Client: My target is a DtxR family transcriptional regulator from a Clostridiales bacterium. The site is a mostly helical surface together with the chain's C-terminal tail, and my binder is a nanobody.

Target sequence: MKIREAVENYLEKIYIEIHKKGKVRQADICSAMHYSRPTVSIMLRDLRDKGYIHIDEKGFLSLTEKGTEIAGRVFERHCIIAAVLMFWGVTEETAMEDACKIEHDISDESFESIRKYYQNIKKCNHTDKMQ

Starting nanobody: QVQLQESGGGLVQPGGSLRLSCAASGDIFILLSMGWYRQAPGHQRELVAVKYLSHPPQYTESVKGRFTISRDNARKMVYLQMNSLKPEDTAVYYCNADVVSLRGDRGRFGDYWGQGTQVTVSS

A model of the two together, with the target as the first chain:
Amino acid sequence: MKIREAVENYLEKIYIEIHKKGKVRQADICSAMHYSRPTVSIMLRDLRDKGYIHIDEKGFLSLTEKGTEIAGRVFERHCIIAAVLMFWGVTEETAMEDACKIEHDISDESFESIRKYYQNIKKCNHTDKMQ
Amino acid sequence: QVQLQESGGGLVQPGGSLRLSCAASGDIFILLSMGWYRQAPGHQRELVAVKYLSHPPQYTESVKGRFTISRDNARKMVYLQMNSLKPEDTAVYYCNADVVSLRGDRGRFGDYWGQGTQVTVSS
């Protein structure tokens, strides 16, 4: 996995976990990503040193403004790609997993085309979702 | 459940201005986007403008330079400032939002629509 992809994956996961739980520690990231504590510890230190996150004296994680911008952008792209996959008939769980893989491998140009497509298919939908 | 409430529509003369507002409320975990679509009689609903949290706004070509979308993320509001209005801007304007909502501990992705607000540009 390329270093840029790893950084984006970690920032996105931190972003999601903070929105879910409010207070997030390294152990939460280990559990969410299924990685070992030493592996996660190294990456979190790197993210802190690069100015993407803060780790307070109690070990709680937060995103800097820089980290939030990247994480939010990646999460938005992830959700849009997943929405298109679901429109094509992919299940929600599979669409979310596959969107993560796709997002890292496509250009900004390709993503912008996908986003425009998504905006057009919305004009036909009422999304009062029935589970 | 998520609700969108539009306001600010009305009758205006060509060259005039209007400001549309839309408030999102309800079960919102992450409000990914807010935006505006419009539908004129006899036409399909079309995108006008959309603003994501982290991406620049997107506009349909016919409104660039005349319309400005903005978001107040803390209040879950989106605004559409419509300047230099033309008769062809006459339509029902719909607020739309992409939302991740919580149902118990489970997140759900979906998009939601307001009921629409009429904008009429005529002399």
């Amino acid at each position: 996995m390329k270093i840029r992809e790893a950084v984006e994956n970690y920032l996105e996961k931190i972003y999601i976990e903070i929105h879910k739980k409010g207070k997030v520690r390294q152990a939460d990231i280990c559990s969410a990503m299924h990685y070992s504590r030493p592996t996660v510890s190294i990456m979190l230190r790197d993210l802190r040193d690069k100015g993407y996150i803060h780790i307070d004296e109690k070990g709680f994680l937060s995103l800097t403004e820089k980290g939030t911008e990247i994480a939010g952008r990646v999460f938005e792209r992830h959700c849009i790609i997943a929405a298109v996959l679901m429109f094509w008939g992919v299940t929600e769980e599979t669409a979310m997993e596959d969107a993560c893989k796709i997002e890292h491998d496509i250009s900004d140009e390709s993503f912008e085309s996908i986003r425009k497509y998504y905006q057009n298919i919305k004009k036909c939908n009422h999304t009062d979702k029935m589970q | 459940q998520v609700q969108l409430q539009e306001s600010g529509g009305g009758l205006v003369q060509p060259g005039g201005s209007l400001r549309l507002s839309c408030a999102a409320s309800g079960d919102i975990f992450i409000l990914l986007s807010m935006g505006w679509y419009r539908q004129a009689p006899g036409h399909q609903r079309e995108l006008v403008a959309v603003k994501y949290l982290s991406h620049p706004p997107q506009y349909t070509e016919s409104v660039k330079g005349r319309f400005t979308i903005s978001r107040d993320n803390a209040r879950k509001m989106v605004y559409l400032q419509m300047n230099s209005l033309k008769p062809e801007d006459t339509a029902v304007y719909y607020c739309n939002a992409d939302v991740v909502s919580l149902r118990g501990d489970r997140g759900r992705f979906g998009d939601y629509w307001g009921q629409g607000t009429q904008v009429t540009v005529s002399s």

Consultant: The structures and binding effects we discuss are model predictions, and experiments might show something different. Numbering is sequential along each chain, without an antibody scheme. At the start, the binder's CDR1 loop lies against target His19, Lys20, Phe75 and Cys79. CDR2 gathers around target Glu76 and Arg115, while CDR3 and nearby framework residues reach target Tyr118 and Lys122.

Client: What happens with binder Tyr52 to Gly?

Consultant: This CDR2 tyrosine rests against target Glu76, Ile80 and Arg115. By the model, the variant is more likely to bind, so it becomes the incumbent, the best design so far. Gly52 only grazes target Glu76, but binder Ile30 gains target Tyr15 and binder Ile53's position, here a leucine, gains target Gly72. Losing the side chain may give the loops room or flexibility to settle differently.

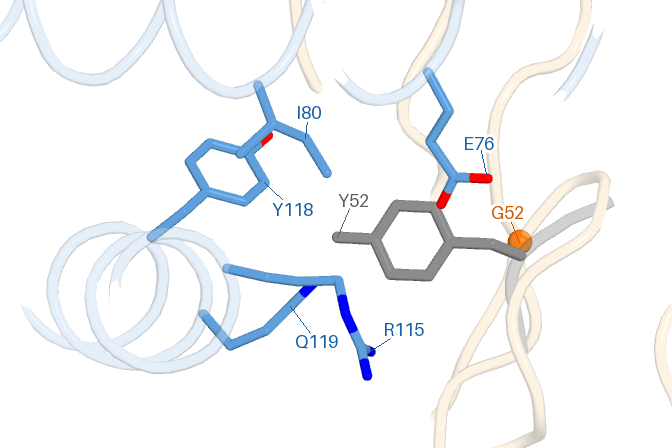
Binder Tyr52 to Gly, with the old side chain gray, the new residue orange, and target Glu76, Ile80, Arg115, Tyr118 and Gln119 blue. These views use one predicted model apiece and draw its polar contacts as dashes; the text follows the consensus of the predictions, so the two can differ.

Client: And taking that Gly52 to Ser?

Consultant: The glycine has just that faint contact with target Glu76. With serine, the model finds the nanobody far less likely to bind, so glycine stays. Ser52 hydrogen-bonds to Glu76, but the pose moves and binder Phe29 leaves target His19 and Lys20. This position seems to prefer having no side chain, even over one that adds a bond.

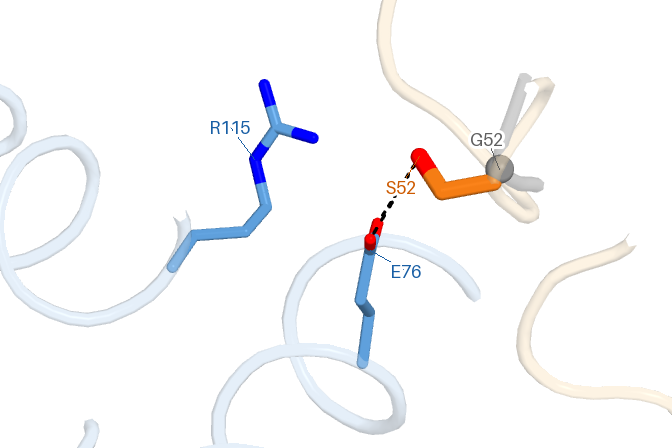
Binder Gly52 to Ser, beside target Glu76 and Arg115.

Client: What about Asp98 to Tyr in CDR3?

Consultant: The aspartate hydrogen-bonds to target Tyr118, lies against its ring and forms a salt bridge with target Lys122. Predicted binding becomes far less likely, and no reliable pose emerges. Losing the charge pair is a plausible cause, perhaps with crowding from the ring.

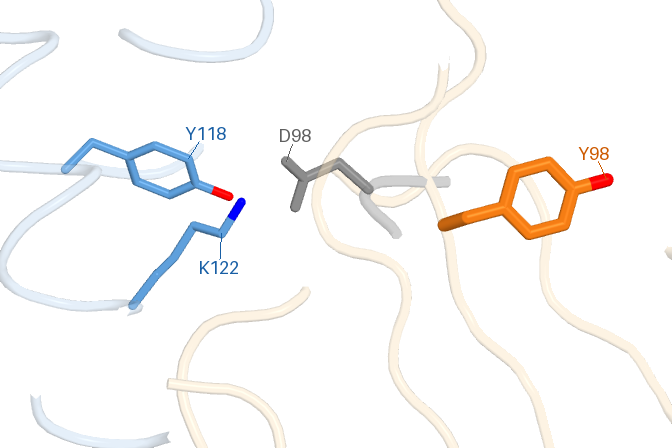
Binder Asp98 to Tyr, with target Tyr118 and Lys122.

Client: How does Tyr112 to Trp fare?

Consultant: This CDR3 tyrosine leans on Met130 in the target's tail. The variant is much less likely to bind, according to the model, which cannot place it with confidence. The larger ring may not fit, but there are no dependable contacts to confirm that.

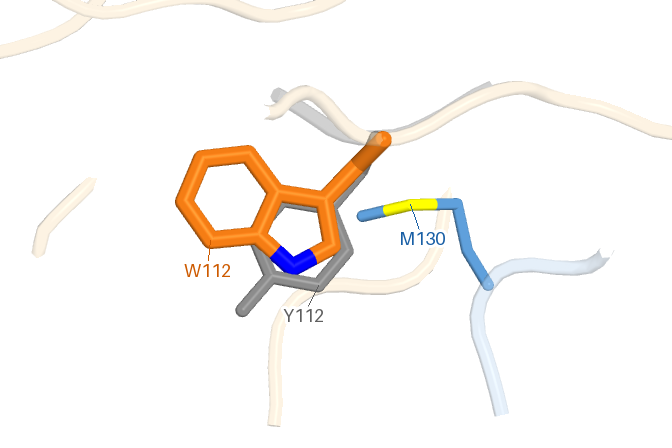
Binder Tyr112 to Trp, laid onto the earlier design's pose near target Met130.

Client: Suppose Ile30 goes to Leu in CDR1?

Consultant: Ile30 nestles among target Tyr15, His19 and Phe75. The model rates leucine less likely to bind, and isoleucine is kept. Leu30 only skims Tyr15 and Phe75, and binder Leu32 loses Phe75 too. Since the two side chains are equal in size, the position of the branch probably matters in this aromatic patch.

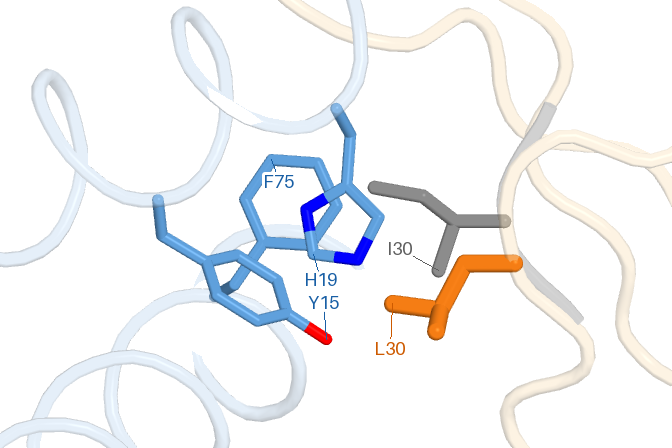
Binder Ile30 to Leu, among target Tyr15, His19 and Phe75.

Client: What does Asp98 to Ser do?

Consultant: It again replaces the partner of target Tyr118 and Lys122. This variant is far less likely to bind in the predictions, with no trustworthy pose. Serine is small, so bulk alone cannot explain both results here. The shared loss of the carboxylate facing Lys122 is the likelier reason.

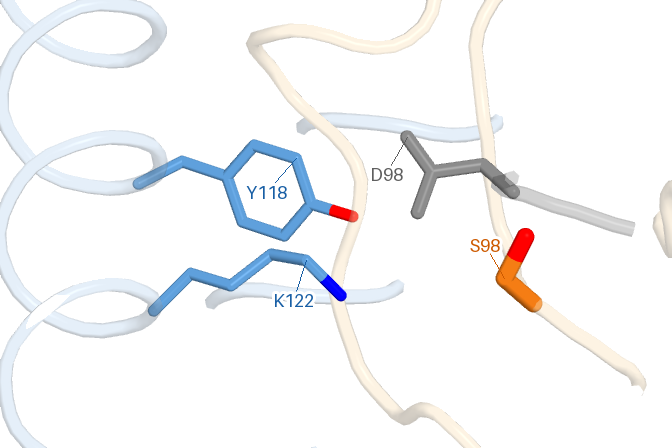
Binder Asp98 to Ser, with target Tyr118 and Lys122.

Client: And Gln58 to Asp in CDR2?

Consultant: The glutamine just brushes target Arg115, Lys116 and Gln119. Aspartate makes the design more likely to bind, by the model, and joins the incumbent. It forms a salt bridge with Arg115, suggesting that negative charge suits this basic patch. The pose also shifts, bringing binder Ile28 to target Lys20 and binder Ser33 to target Lys122, while binder Phe29 draws away.

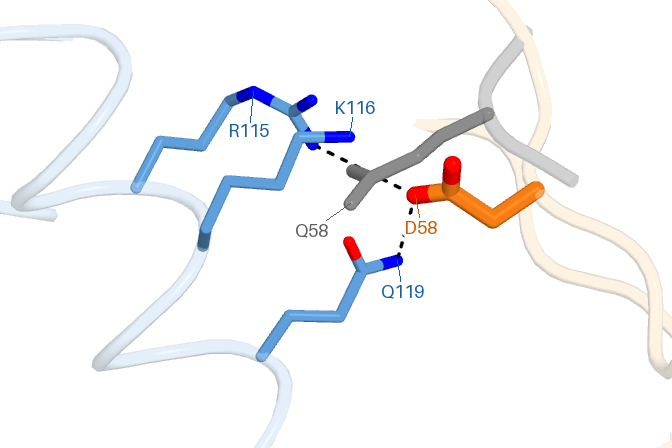
Binder Gln58 to Asp, near target Arg115, Lys116 and Gln119.

Client: What if Leu53 to Arg, Asp98 to Met, Val100 to Met and Arg106 to Pro come together?

Consultant: Leu53 touches target Gly72 and Glu76, Asp98 holds target Tyr118 and Lys122, Val100 meets target Phe75, and Arg106 pairs with target Glu93. The combination is modelled as less likely to bind and is set aside. In a shifted pose, Arg53 keeps the backbone bond to Glu76, Met100 stays on Phe75, and Met98 lies against target Cys79, Ile80 and Tyr118. The salt bridges from binder positions 98 and 106 vanish, which may outweigh that packing, though no replacement is isolated.

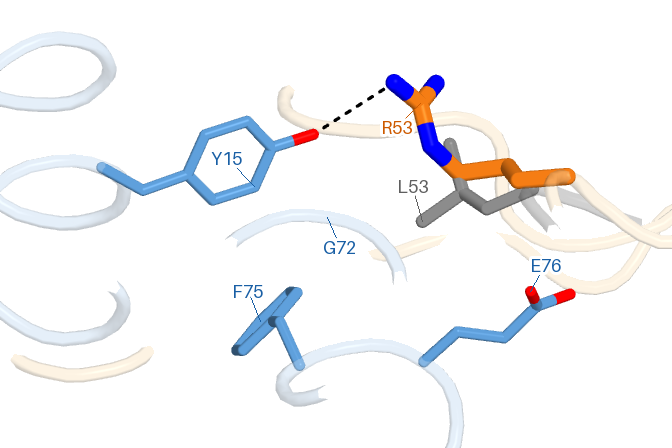
Binder Leu53 to Arg, with target Tyr15, Gly72, Phe75 and Glu76.

Client: How about Ile28 to Ser, Ser33 to Tyr, Leu53 to Ile and His55 to Ser?

Consultant: Ile28 touches target Lys20, Ser33 bonds to target Lys122, Leu53 sits on target Gly72 and Glu76, and His55 meets target Glu76, Phe111 and Arg115. The model judges this variant more likely to bind, and all four carry forward. Ser28 hydrogen-bonds to the Lys20 backbone. Tyr33 bonds to Glu76 and spreads over target Ile80, Tyr118 and Gln119, Ile53 adds target Phe75, and Ser55 holds Glu76 through backbone and side chain. Fuller coverage of the helices may help, but the credit belongs to the group.

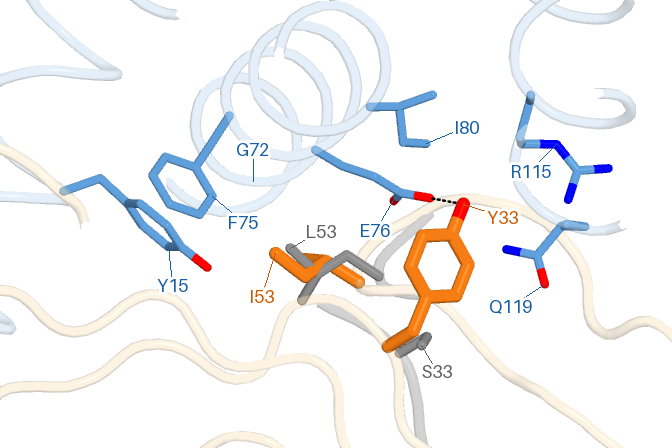
Binder Leu53 to Ile and Ser33 to Tyr, with target residues including Phe75, Glu76, Ile80 and Gln119.

Client: What comes of Asp111 to Glu in the binder?

Consultant: This CDR3 aspartate hydrogen-bonds to target His126. The variant is about as likely to bind, by the model, so the incumbent stands. The longer Glu111 keeps that bond and reaches target Lys122 for a salt bridge, while binder Tyr37 loses its bond to His126. Gain and loss may cancel.

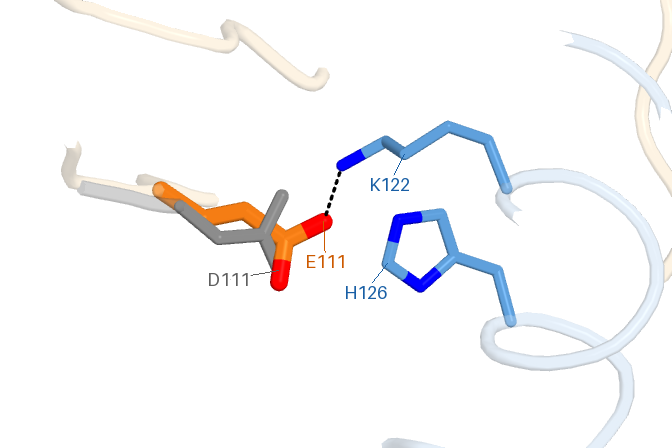
Binder Asp111 to Glu, beside target Lys122 and His126.

Client: And Leu32 to Tyr, Ser54 to Thr and Gly107 to Asp?

Consultant: Leu32 lies on target Glu76 and Cys79. Ser54 touches target Arg73 and bonds through its backbone to Glu76, and Gly107 grazes target Glu92. Together the replacements leave the nanobody far less likely to bind in the model, without a reliable pose. An acid near Glu92 might be repelled, or threonine might crowd CDR2, but this variant cannot separate the causes.

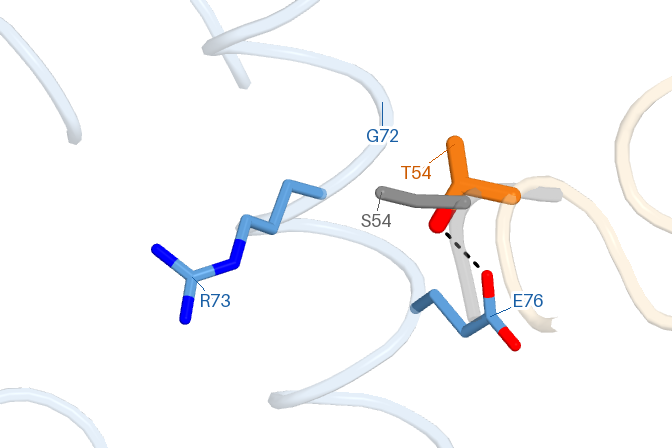
Binder Ser54 to Thr, near target Gly72, Arg73 and Glu76.

Client: What about Leu32 to Tyr with Ser101 to Asp and Asp111 to Glu?

Consultant: Leu32 again starts on target Glu76 and Cys79, Ser101 has no lasting contact, and Asp111 holds target His126. This set is predicted to be more likely to bind and becomes the incumbent. Tyr32 covers target Phe75, Cys79 and Ile80 and hydrogen-bonds to target Tyr118. Glu111 adds its bridge to target Lys122, while Asp101 finds no steady partner. A ring on a hydrophobic patch with its hydroxyl bonded is an appealing explanation, especially as Glu111 alone changes little, but Tyr32 is not isolated. It does make Thr54 or Asp107 the likelier trouble in the previous variant.

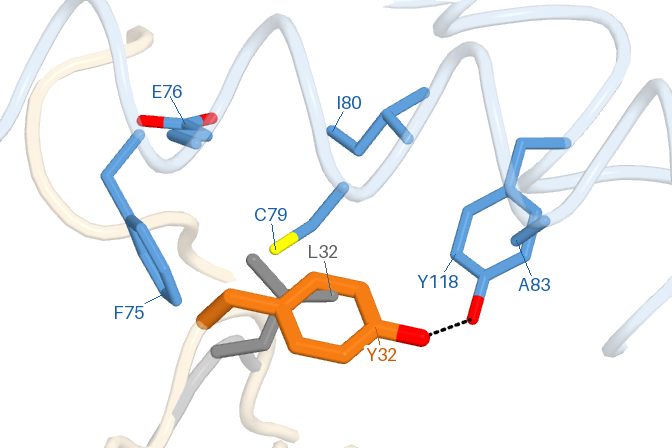
Binder Leu32 to Tyr, with target Phe75, Glu76, Cys79, Ile80, Ala83 and Tyr118.

Client: How do Ser55 to Tyr, Asp58 to Tyr and Asn96 to Glu fare?

Consultant: Ser55 bonds to target Glu76, Asp58 pairs with target Arg115 and Lys116, and Asn96 bonds to target Lys122. The modelled likelihood of binding is essentially unchanged, and none is kept. Tyr55 stretches across target Arg73, Glu76, Arg77, Phe111 and Arg115, and Glu96 forms a salt bridge with Lys122. Tyr58 gives up the aspartate's charge pairs but bonds to target Lys123. The new contacts may simply compensate for the old.

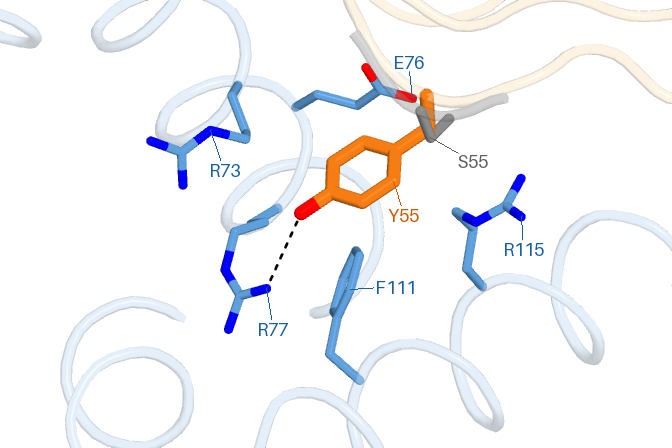
Binder Ser55 to Tyr, with target Arg73, Glu76, Arg77, Phe111 and Arg115.

Client: Suppose Ser28 goes to Tyr, Tyr32 to Met and Gly104 to Asp?

Consultant: Ser28 and Gly104 both hydrogen-bond with target Lys20, and Tyr32 spans target Phe75, Cys79, Ile80 and Tyr118. Binding is less likely, the model says, so the incumbent remains. Met32 retains only Cys79 and Tyr118, without the hydrogen bond. Tyr28 rests on Lys20 and Asp104 hardly reaches it, neither bonding to it. Thinner packing and lost polar contacts could both contribute.

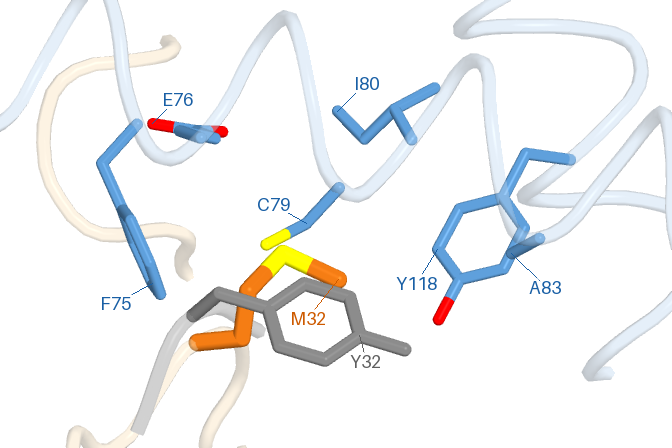
Binder Tyr32 to Met, with target Phe75, Glu76, Cys79, Ile80, Ala83 and Tyr118.

Client: What does Ser55 to Pro do alone?

Consultant: The serine bonds to target Glu76 through both backbone and hydroxyl. By the model, proline is about equally likely to bind, and serine stays. Pro55 makes no persistent contact, and binder Ser54 loses target Arg73 and its side-chain bond to Glu76. The contacts do not explain why this costs so little, but those particular bonds appear dispensable.

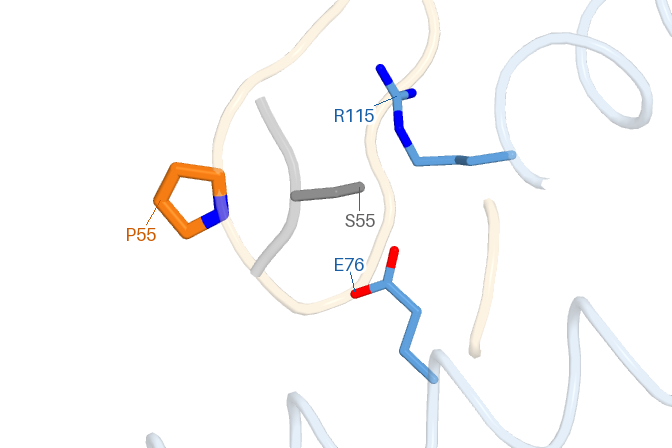
Binder Ser55 to Pro, near target Glu76 and Arg115.

Client: And Ser55 to Arg, Pro56 to Ser and Asp58 to Tyr?

Consultant: Ser55 holds target Glu76, Pro56 skims target Arg115, and Asp58 bridges to target Arg115 and Lys116. The prediction is a variant far less likely to bind. Arg55 pairs with target Glu112 but brings positive charge close to target Arg77 and Arg115. Ser56 has no steady partner, and Tyr58 keeps only target Gln119. Repulsion on top of lost salt bridges is a reasonable reading, and removing proline may also loosen the loop.

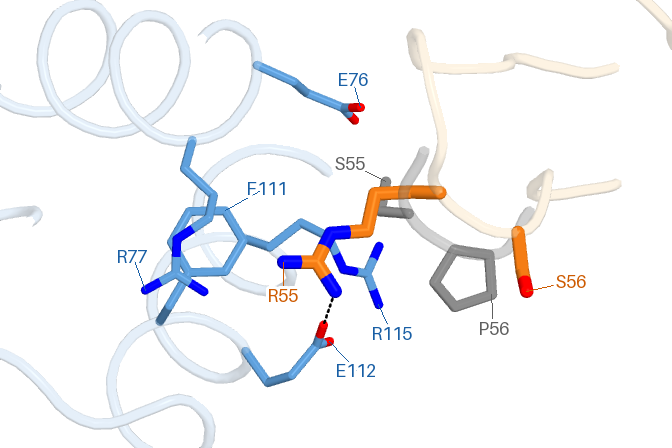
Binder Ser55 to Arg and Pro56 to Ser, with target Glu76, Arg77, Phe111, Glu112 and Arg115.

Client: What about Tyr32 to Arg, Tyr33 to Val, Ser55 to Trp and Asp58 to Glu?

Consultant: The tyrosines together cover target Phe75, Cys79, Ile80, Tyr118 and Lys122. Ser55 bonds to target Glu76, and Asp58 pairs with target Arg115 and Lys116. This one comes out less likely to bind in the model and is dropped. Arg32 keeps Cys79 and the Tyr118 bond, while Val33 touches only Lys122. Trp55 reaches Ile80 and Tyr118, and Glu58 bridges to Arg115 but not Lys116. The tryptophan perhaps cannot make up for the aromatic packing lost from CDR1.

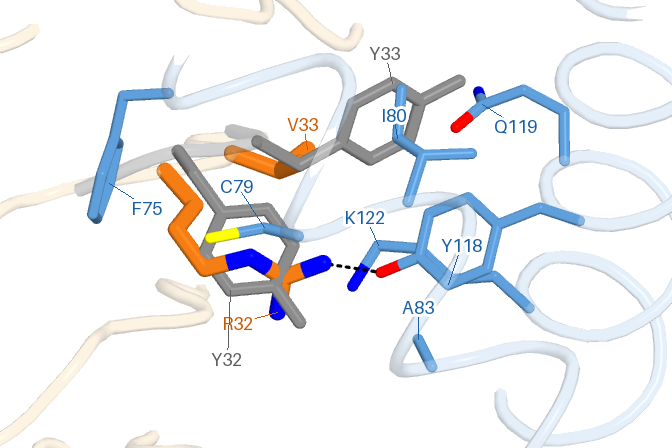
Binder Tyr32 to Arg and Tyr33 to Val, with target residues including Phe75, Cys79, Ile80, Tyr118 and Lys122.

Client: How does Phe29 to Tyr fare?

Consultant: In the incumbent, this CDR1 residue only brushes target His19. The model finds the variant about as likely to bind, so phenylalanine stays. Tyr29 makes the same faint contact, and its hydroxyl apparently has nothing to engage.

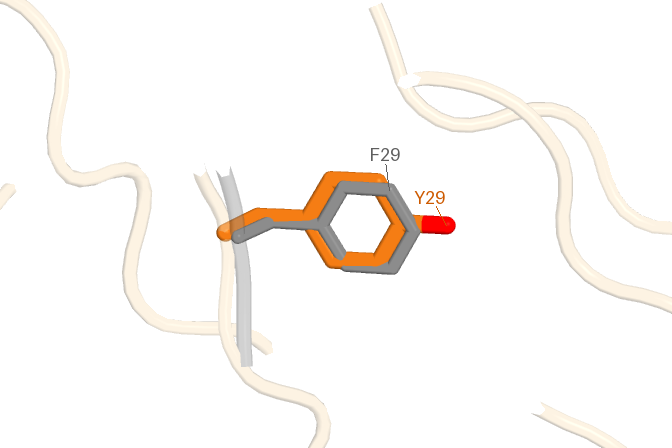
Binder Phe29 to Tyr, with no target residue close enough to be drawn.

Client: Which design is best overall?

Consultant: The incumbent, carrying Ile28 to Ser, Leu32 to Tyr, Ser33 to Tyr, Tyr52 to Gly, Leu53 to Ile, His55 to Ser, Gln58 to Asp, Ser101 to Asp and Asp111 to Glu. By the model it is far more likely to bind than the start, and its interface is predicted with confidence.

Final nanobody: QVQLQESGGGLVQPGGSLRLSCAASGDSFILYYMGWYRQAPGHQRELVAVKGISSPPDYTESVKGRFTISRDNARKMVYLQMNSLKPEDTAVYYCNADVVDLRGDRGRFGEYWGQGTQVTVSS

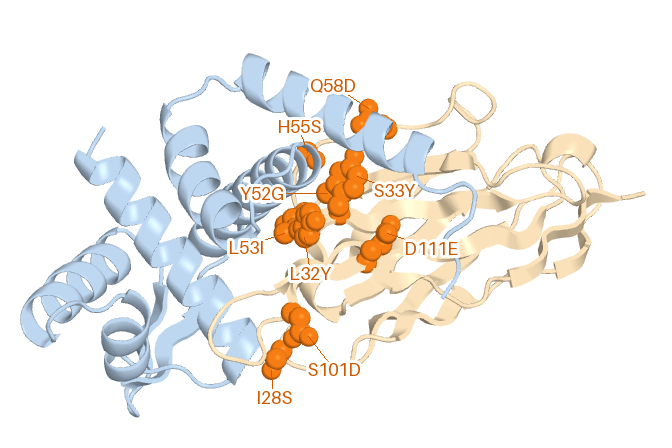
The whole final complex, with the target pale blue, the binder pale orange and side chains that differ from the start as orange spheres.

Client: So what does this target want from a binder?

Consultant: The predictions favor hydrophobic cover for target Phe75, Cys79, Ile80 and Tyr118, supplied by tyrosines at binder positions 32 and 33, though both arrive alongside other replacements. Binder Ile30 fits the patch around target Tyr15 and His19, and binder Phe109, never varied, extends the packing to target Met86 and Met96. In CDR2 they favor glycine at 52, with the following backbone hydrogen-bonding to target Glu76.

They also favor acids facing the target's basic residues: binder Asp58 at target Arg115 and Lys116, and especially binder Asp98 at target Lys122 and Tyr118. Binder positions 29, 55 and 111 allow some latitude.

The predictions argue against replacing binder Asp98, and against serine at 52, leucine at 30 or tryptophan at 112. With less certainty, because the evidence comes from combinations, they disfavor removing the CDR1 tyrosines, pairing binder Thr54 with Asp107, and placing positive charge beside target Arg77 and Arg115.